Researcher: Which surface of the target does this binder cover? The target is a disease resistance family protein from Malvaceae, possibly only one domain of it, and the binder is a nanobody. Both chains are numbered sequentially.

Target sequence: MRGPNIVVSTLCNKCLKLGLRAFNGKKMVCSAECFPKLDSLTLLGLFYLEEWKVDEGAMPTLRHLEIENCRKLKMLPDGLRFITTLRYLKIERMPMAFQDKLVEGGEDFYKVQHVPSIILPTVYLSYDP

Starting binder sequence: QVQLVESGGGLVQAGGSLRLSCAASGSILSFNSVGWYRQAPGKERELVAAIRIGRDKTYYADSVKGRFTISRDNAKNTVYLQMNSLKPEDTAVYYCAARDRSIGERYWGQGTQVTVSS

Predicted structure:
């Protein structure tokens, strides 16, 4: 756990929001058994983040994940496939190439296919007659 | 609650063609994606083709590429799978699945049987 400034705007103690300038590194690693009681994680505007690694056994109770405006992040970590508690994934303001990886047939689909609810941006429906 | 109904399955000779339809009870514009899966006896369900609604981004499994085509008709709220040059190994129950855009949940149809005889 690298602790840049954490902006927490939640109703519970099991929530972590990493907002603007909270993490300035290029690589984030969540090691096995990290955040053992974390229920909700939000990555917001981590402008330098390029690589996110999640080891098997990390965040074992995570249920909610949001990723917004992390423009340099190329792919989801392989370790998300082990987080079988994950119920909700929301992606906002991410490059189209990132989003395309998360739907059926995409390279990252196997990492999140177990997640019951996956919310992707709606902007493209307004431009497709 | 959204309902998906497959139709167009049946018995066909090898080399023949079938067109499957997946009719939605509401607008398909409410989905972010629609996929066709198939499951043969004794095998796991596999993704065959998919289309991201709102883009012309499609996916095909290697085993059907060049033979199958997925398409949509927004006015009819229907997604199609055109299956050409059918082979006995294409025999399976075919299911359509769609992921709702607003709540992100996936819905499945009941399936339609496709049987390809030699």

Modeller: It covers a patch with two characters. One side is acidic: the target's Asp100, on a helix with Met96 and Gln99, and its Glu104, in the loop that follows. The other is a strand, Ser117 to Ile119, with an exposed backbone and greasy neighbors such as Pro116 and Leu120. In the starting pose, the binder's CDR2 arginines 52 and 55 reach Asp100, while Ser33 and Arg106 reach Glu104. CDR3 lies along the strand, where Ile103 and Gly104 make backbone hydrogen bonds to Ser117 and Ile118. All of this is computed, the structures and the binding effects alike; nothing here has been measured.

Researcher: Start with a double mutation, Gly54 to Ile in CDR2 and Arg106 to Thr in CDR3. How would you describe its predicted impact on binding?

Modeller: Negative, most likely. Arg106 forms a salt bridge with the target's Glu104, and uncharged Thr cannot replace it, which may be part of the cost. Gly54 has no steady contact to lose. The model places neither new side chain reliably, so the two mutations can't be judged separately. The starting design remains the parent.

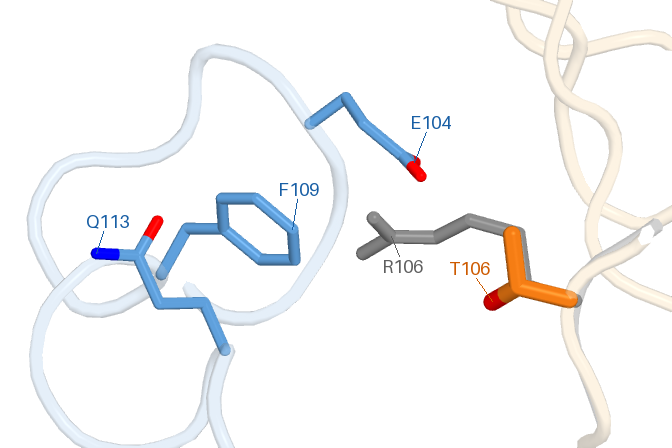
Close-up of Arg106 to Thr, with the old side chain in gray, the new one in orange and the target's Glu104, Phe109 and Gln113 in blue. These views use one predicted model apiece and draw its polar contacts as dashes; a bond that most other predictions lack is treated as absent in the text.

Researcher: Now Gly54 to Phe, alone. Does it raise, lower or preserve predicted binding to the target?

Modeller: Preserves it, more or less. Phe54 only grazes the target's Thr122, so its aromatic ring probably finds too little to pack against. Elsewhere, Arg52 gains packing on Asp100 while Arg99 loses a hydrogen bond to the backbone of Pro116, with no clear net effect. The parent is unchanged.

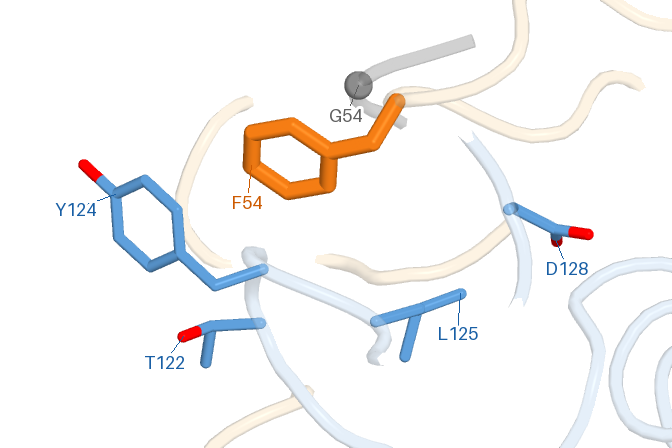
Close-up of Gly54 to Phe, with the target's Thr122, Tyr124, Leu125 and Asp128.

Researcher: Say we engineered Arg55 to Lys and Lys57 to Ile, both in CDR2, into the binder. Gain, loss, or no real change in predicted binding?

Modeller: No real change. That is surprising, because Arg55 packs on the target's Met96 and Asp100 and forms a salt bridge with Asp100, whereas Lys55 makes only slight contact with Met96. Residue 57 touches Asp100 lightly before and after. The contacts don't explain why the lost salt bridge costs so little. The parent stays.

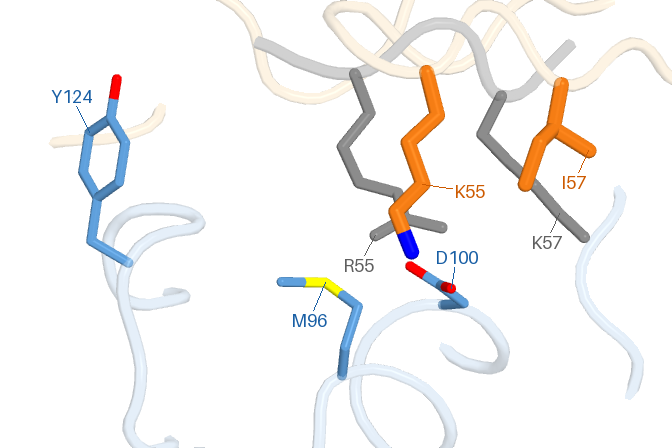
Close-up of Arg55 to Lys and Lys57 to Ile, with the target's Met96, Asp100 and Tyr124.

Researcher: True or false: the variant with Gly104 to Glu, in CDR3, is predicted to bind the target less tightly than the parent does.

Modeller: True, it binds much less tightly in the prediction. Gly104 pairs backbone to backbone with the target's Ile118. Glu brings a large, charged side chain to a spot that had none, and that probably disturbs the close pairing. The model has no reliable position for Glu104, so the details remain open. The parent is kept.

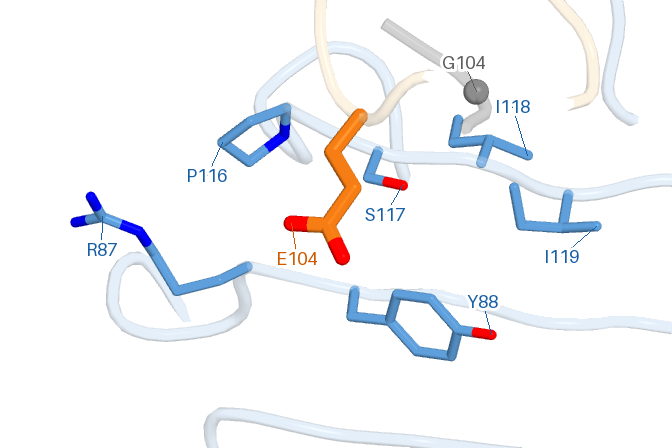
Close-up of Gly104 to Glu, the variant laid onto the earlier design's pose, with the target's Arg87, Tyr88, Pro116, Ser117, Ile118 and Ile119.

Researcher: Suppose Tyr59 to Trp in CDR2 and Ile103 to Met in CDR3 were both present. Would this be a poorer predicted binder of the target?

Modeller: Yes, a poorer one. Tyr59 packs on the target's Gly105, and the backbone of Ile103 hydrogen-bonds to Ser117. Neither replacement is placed with confidence, so no new contacts can be read. Nothing here shows which mutation does the harm, or why. The parent holds.

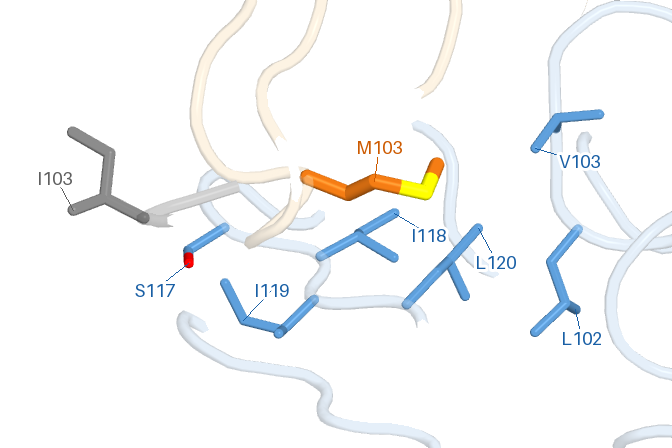
Close-up of Ile103 to Met, the variant laid onto the earlier design's pose, with the target's Leu102, Val103, Ser117, Ile118, Ile119 and Leu120.

Researcher: True or false: Arg55 to Asp together with Gly104 to Ser would boost the binder's predicted affinity for the target.

Modeller: False; predicted affinity goes down, and by a lot. Arg55 carries the positive charge that pairs with the target's Asp100, and an Asp there would put two negative charges near each other, a likely penalty. Gly104 again loses its backbone pairing with Ile118. Neither new residue has a dependable pose, and the two effects can't be separated. We keep the same parent.

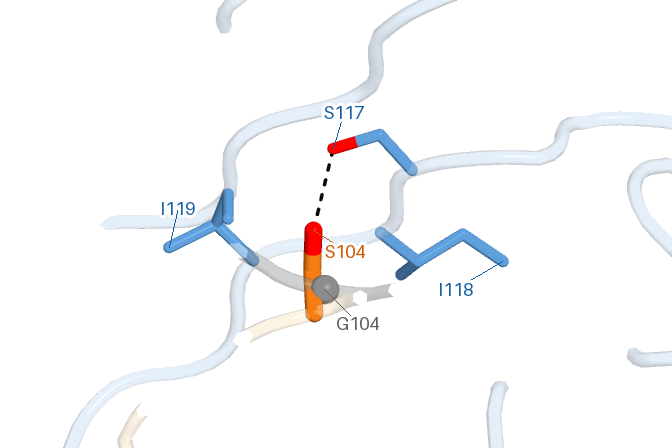
Close-up of Gly104 to Ser, with the target's Ser117, Ile118 and Ile119.

Researcher: How would you describe the predicted impact of two CDR3 mutations, Ile103 to Thr and Glu105 to Leu?

Modeller: Positive, most likely. Thr103 keeps the backbone hydrogen bond to the target's Ser117. Glu105 only brushed Pro116, while Leu105 packs on Ser117. A greasy side chain probably suits this spot better than a charged one, though the pair was tested together. This variant, with Thr103 and Leu105, becomes the parent.

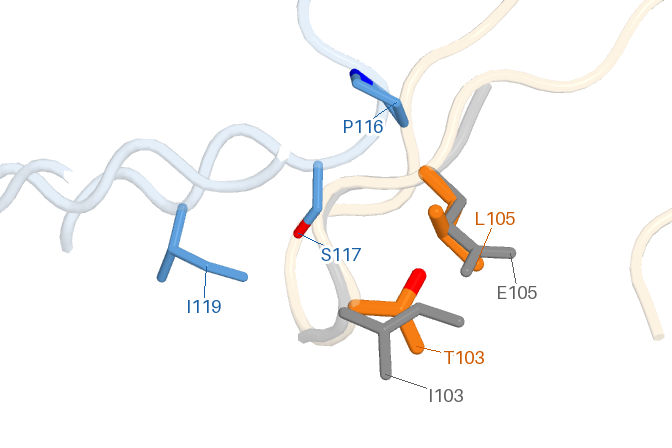
Close-up of Ile103 to Thr and Glu105 to Leu, with the target's Pro116, Ser117 and Ile119.

Researcher: On that new parent, do Gly54 to Trp and Arg99 to Lys, the latter in CDR3, raise, lower or preserve predicted binding?

Modeller: They lower it sharply. Arg99 hydrogen-bonds to the backbone of the target's Pro116 and packs on Ile118. Lys99 gives up both and forms a salt bridge with Glu104 instead, so positive charge alone seems not to be enough here. Trp54 merely skims Val123 and Tyr124, and its share of the loss is unknown. The parent stays as it was.

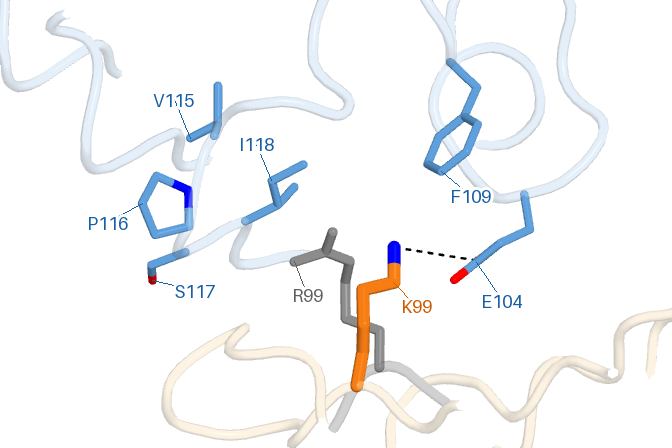
Close-up of Arg99 to Lys, with the target's Glu104, Phe109, Val115, Pro116, Ser117 and Ile118.

Researcher: Say we engineered Asn32 to Gln in CDR1 and Arg52 to Asn in CDR2 into the binder. Gain, loss, or no real change in predicted binding?

Modeller: Gain. Asn32 made only light contact with the target's Ile118 and Leu120; the longer Gln32 packs on Leu120 and hydrogen-bonds to its backbone. Asn52 keeps the packing on Val103 but loses Arg52's salt bridge with Asp100, which Lys57 now makes instead. Leu105 also picks up packing on Pro116. Gln32's extra reach may be the helpful part, but this step alone can't prove it. The variant with Gln32 and Asn52 is the new parent.

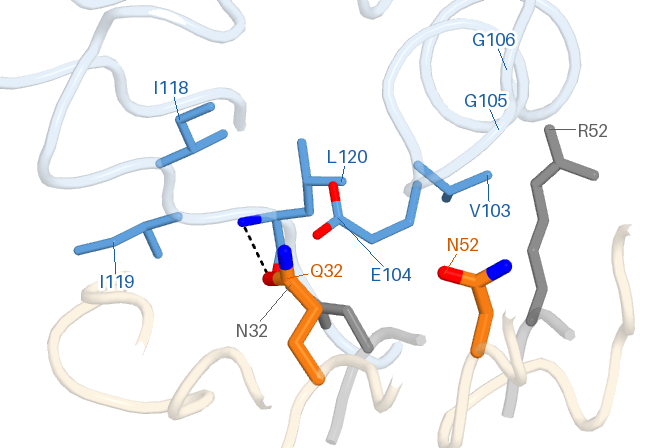
Close-up of Arg52 to Asn and Asn32 to Gln, with the target's Val103, Glu104, Gly105, Gly106, Ile118, Ile119 and Leu120.

Researcher: True or false: the variant with Arg99 to Tyr and Ser102 to Gly, both in CDR3, is predicted to bind less tightly than the parent does.

Modeller: True, and the predicted drop is large. Tyr99 still packs on the target's Ile118 and adds Glu104 and Phe109, so packing without the positive charge also seems insufficient. Residue 102 touches Ile119 faintly either way. Tyr37 gains packing on Glu104, but Asn52 loses its packing on Val103 and Leu105 its packing on Pro116. The parent is retained.

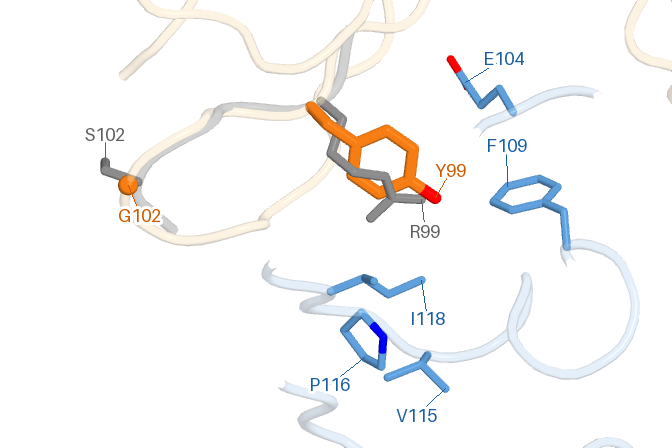
Close-up of Arg99 to Tyr and Ser102 to Gly, with the target's Glu104, Phe109, Val115, Pro116 and Ile118.

Researcher: Suppose Lys57 to His and Arg99 to Leu were present. Would this be a poorer predicted binder of the target?

Modeller: Yes, a far poorer one. Leu99 has no charge and makes only faint contact with the target's Val103 and Ile118. His57 loses the salt bridge that Lys57 made with Asp100. Gln32's hydrogen bond to Leu120 and Asn52's packing on Val103 disappear too, while new packing by Tyr37 on Glu104 and Arg106 on Phe109 doesn't compensate. How the blame divides is unclear. The parent remains.

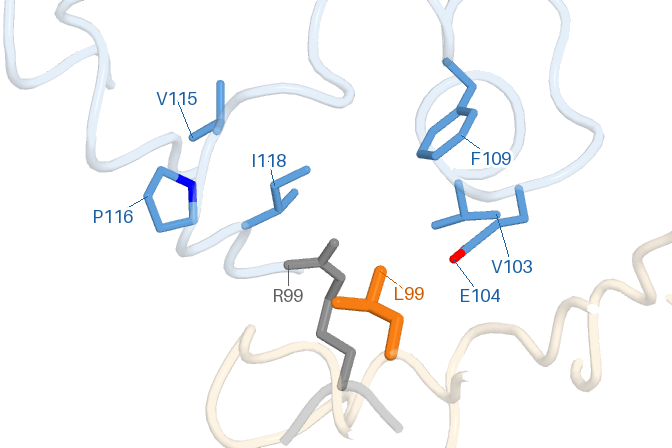
Close-up of Arg99 to Leu, with the target's Val103, Glu104, Phe109, Val115, Pro116 and Ile118.

Researcher: True or false: changing the binder's own Asp100, in CDR3, to Glu would boost its predicted affinity for the target.

Modeller: False; predicted affinity stays level. Neither Asp nor Glu has a steady contact with the target at this position, and both are negatively charged, so little changes. The parent carries on.

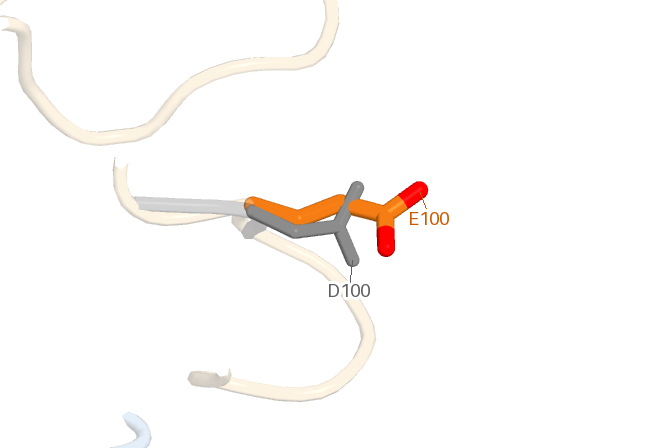
Close-up of the binder's Asp100 to Glu, with no target residue close enough to be drawn.

Researcher: How would you describe the predicted impact of Gln32 to Asp in CDR1 with Arg55 to Leu in CDR2?

Modeller: Negative, most likely. Asp32 barely meets the target's Leu120, losing Gln32's packing and hydrogen bond. Leu55 cannot form Arg55's salt bridge with Asp100, a plausible part of the cost. Lys57 loses its salt bridge with Asp100 as well, and Asn52 its packing on Val103; Arg106 gains a hydrogen bond to the backbone of Gln113. The two mutations stay entangled, and the parent stands.

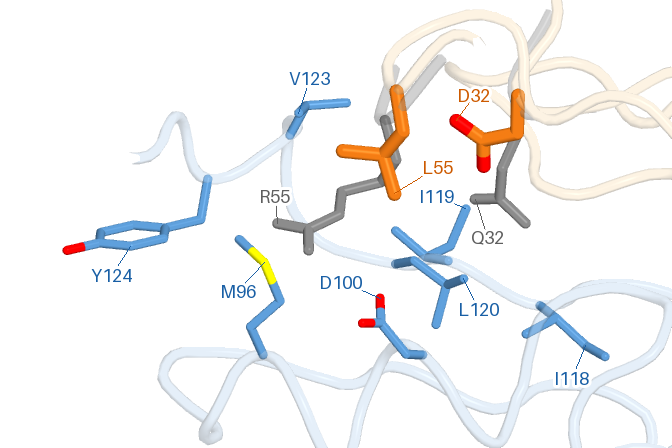
Close-up of Arg55 to Leu and Gln32 to Asp, with the target's Met96, Asp100, Ile118, Ile119, Leu120, Val123 and Tyr124.

Researcher: And Leu29 to Ser in CDR1 with Leu105 to Gln in CDR3: do they raise, lower or preserve predicted binding?

Modeller: They lower it. Leu105 packs on the target's Pro116 and Ser117, whereas Gln105 touches them only lightly, probably because a polar side chain suits that contact less well. Residue 29 has no steady contact in either form, though an indirect effect can't be excluded. The parent is not replaced.

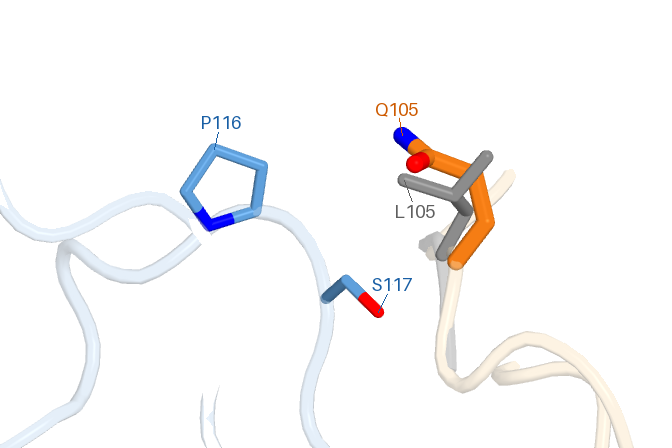
Close-up of Leu105 to Gln, with the target's Pro116 and Ser117.

Researcher: Say we engineered Asn52 to Arg into the binder, restoring the starting residue. Gain, loss, or no real change in predicted binding?

Modeller: Gain. Asn52 only packs on the target's Val103. Arg52 keeps that packing, extends it to Gln99 and Leu120, forms a salt bridge with Asp100, and hydrogen-bonds to Gln99 and to the backbone of Pro121. Lys57 gives up its salt bridge with Asp100, but the longer, charged Arg probably more than makes up for it. This also clarifies the earlier pair: with Arg52 back, Gln32 is the only difference from the parent before that step, so the predicted gain from Gln32 stands on its own. The Arg52 variant becomes the parent.

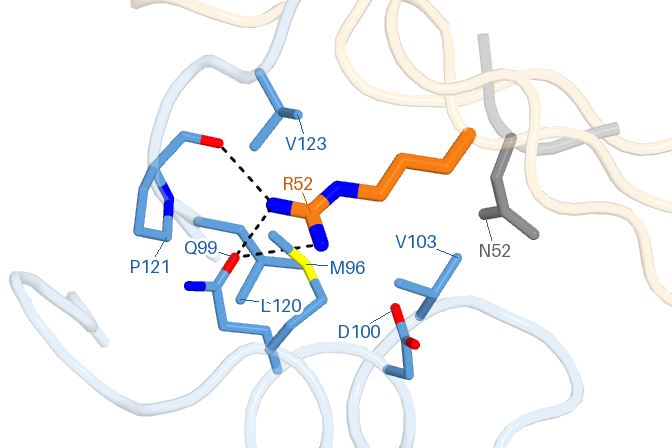
Close-up of Asn52 to Arg, with the target's Met96, Gln99, Asp100, Val103, Leu120, Pro121 and Val123.

Researcher: So which design is the overall best, and how does it compare with the start?

Modeller: This last parent is. It differs from the start by Asn32 to Gln, Ile103 to Thr and Glu105 to Leu, and it is predicted to bind far better.

Final binder sequence: QVQLVESGGGLVQAGGSLRLSCAASGSILSFQSVGWYRQAPGKERELVAAIRIGRDKTYYADSVKGRFTISRDNAKNTVYLQMNSLKPEDTAVYYCAARDRSTGLRYWGQGTQVTVSS

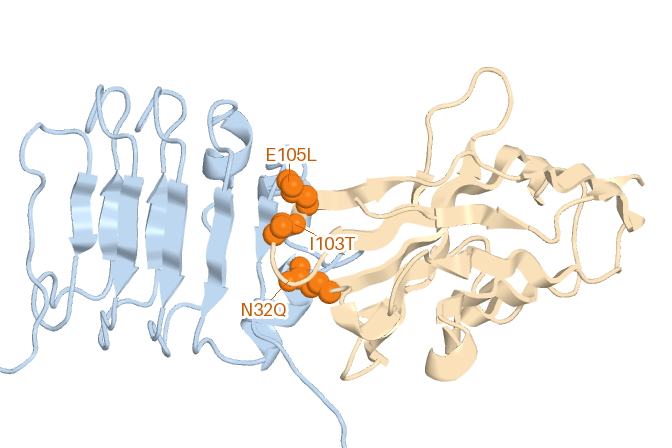
The whole final complex, with the target in pale blue, the binder in pale orange and the side chains that differ from the start as orange spheres.

Researcher: What does this target want from a binder?

Modeller: The predictions favor long, positively charged side chains facing its acidic side. At position 52, Arg beats Asn in a clean comparison. Arg99 looks important too: Lys, Tyr and Leu all come with large predicted losses, though each arrived with a second mutation. Arg55 is less clear, since Lys was tolerated alongside another change, while Asp and Leu appeared only in losing pairs. Keeping Arg106 is the cautious choice, on the evidence of one mixed step.

Along the strand, they favor Gly at 104. Glu alone was very costly there, and Ser was in a pair that fared just as badly. Position 105 appears to want a greasy residue such as Leu rather than Glu or Gln, though it was never tested alone. Thr at 103 is compatible with the backbone hydrogen bond to Ser117. At position 32, Gln is favored over Asn for its reach to Leu120, and Asp looks like a poor choice.

What to avoid, then, is negative charge facing Asp100, any side chain at 104, and swaps at Arg99. Bulk at position 54 isn't worth pursuing: Phe brought nothing, and Ile and Trp appeared only in losing pairs. The binder's own Asp100 can be Asp or Glu with little predicted consequence.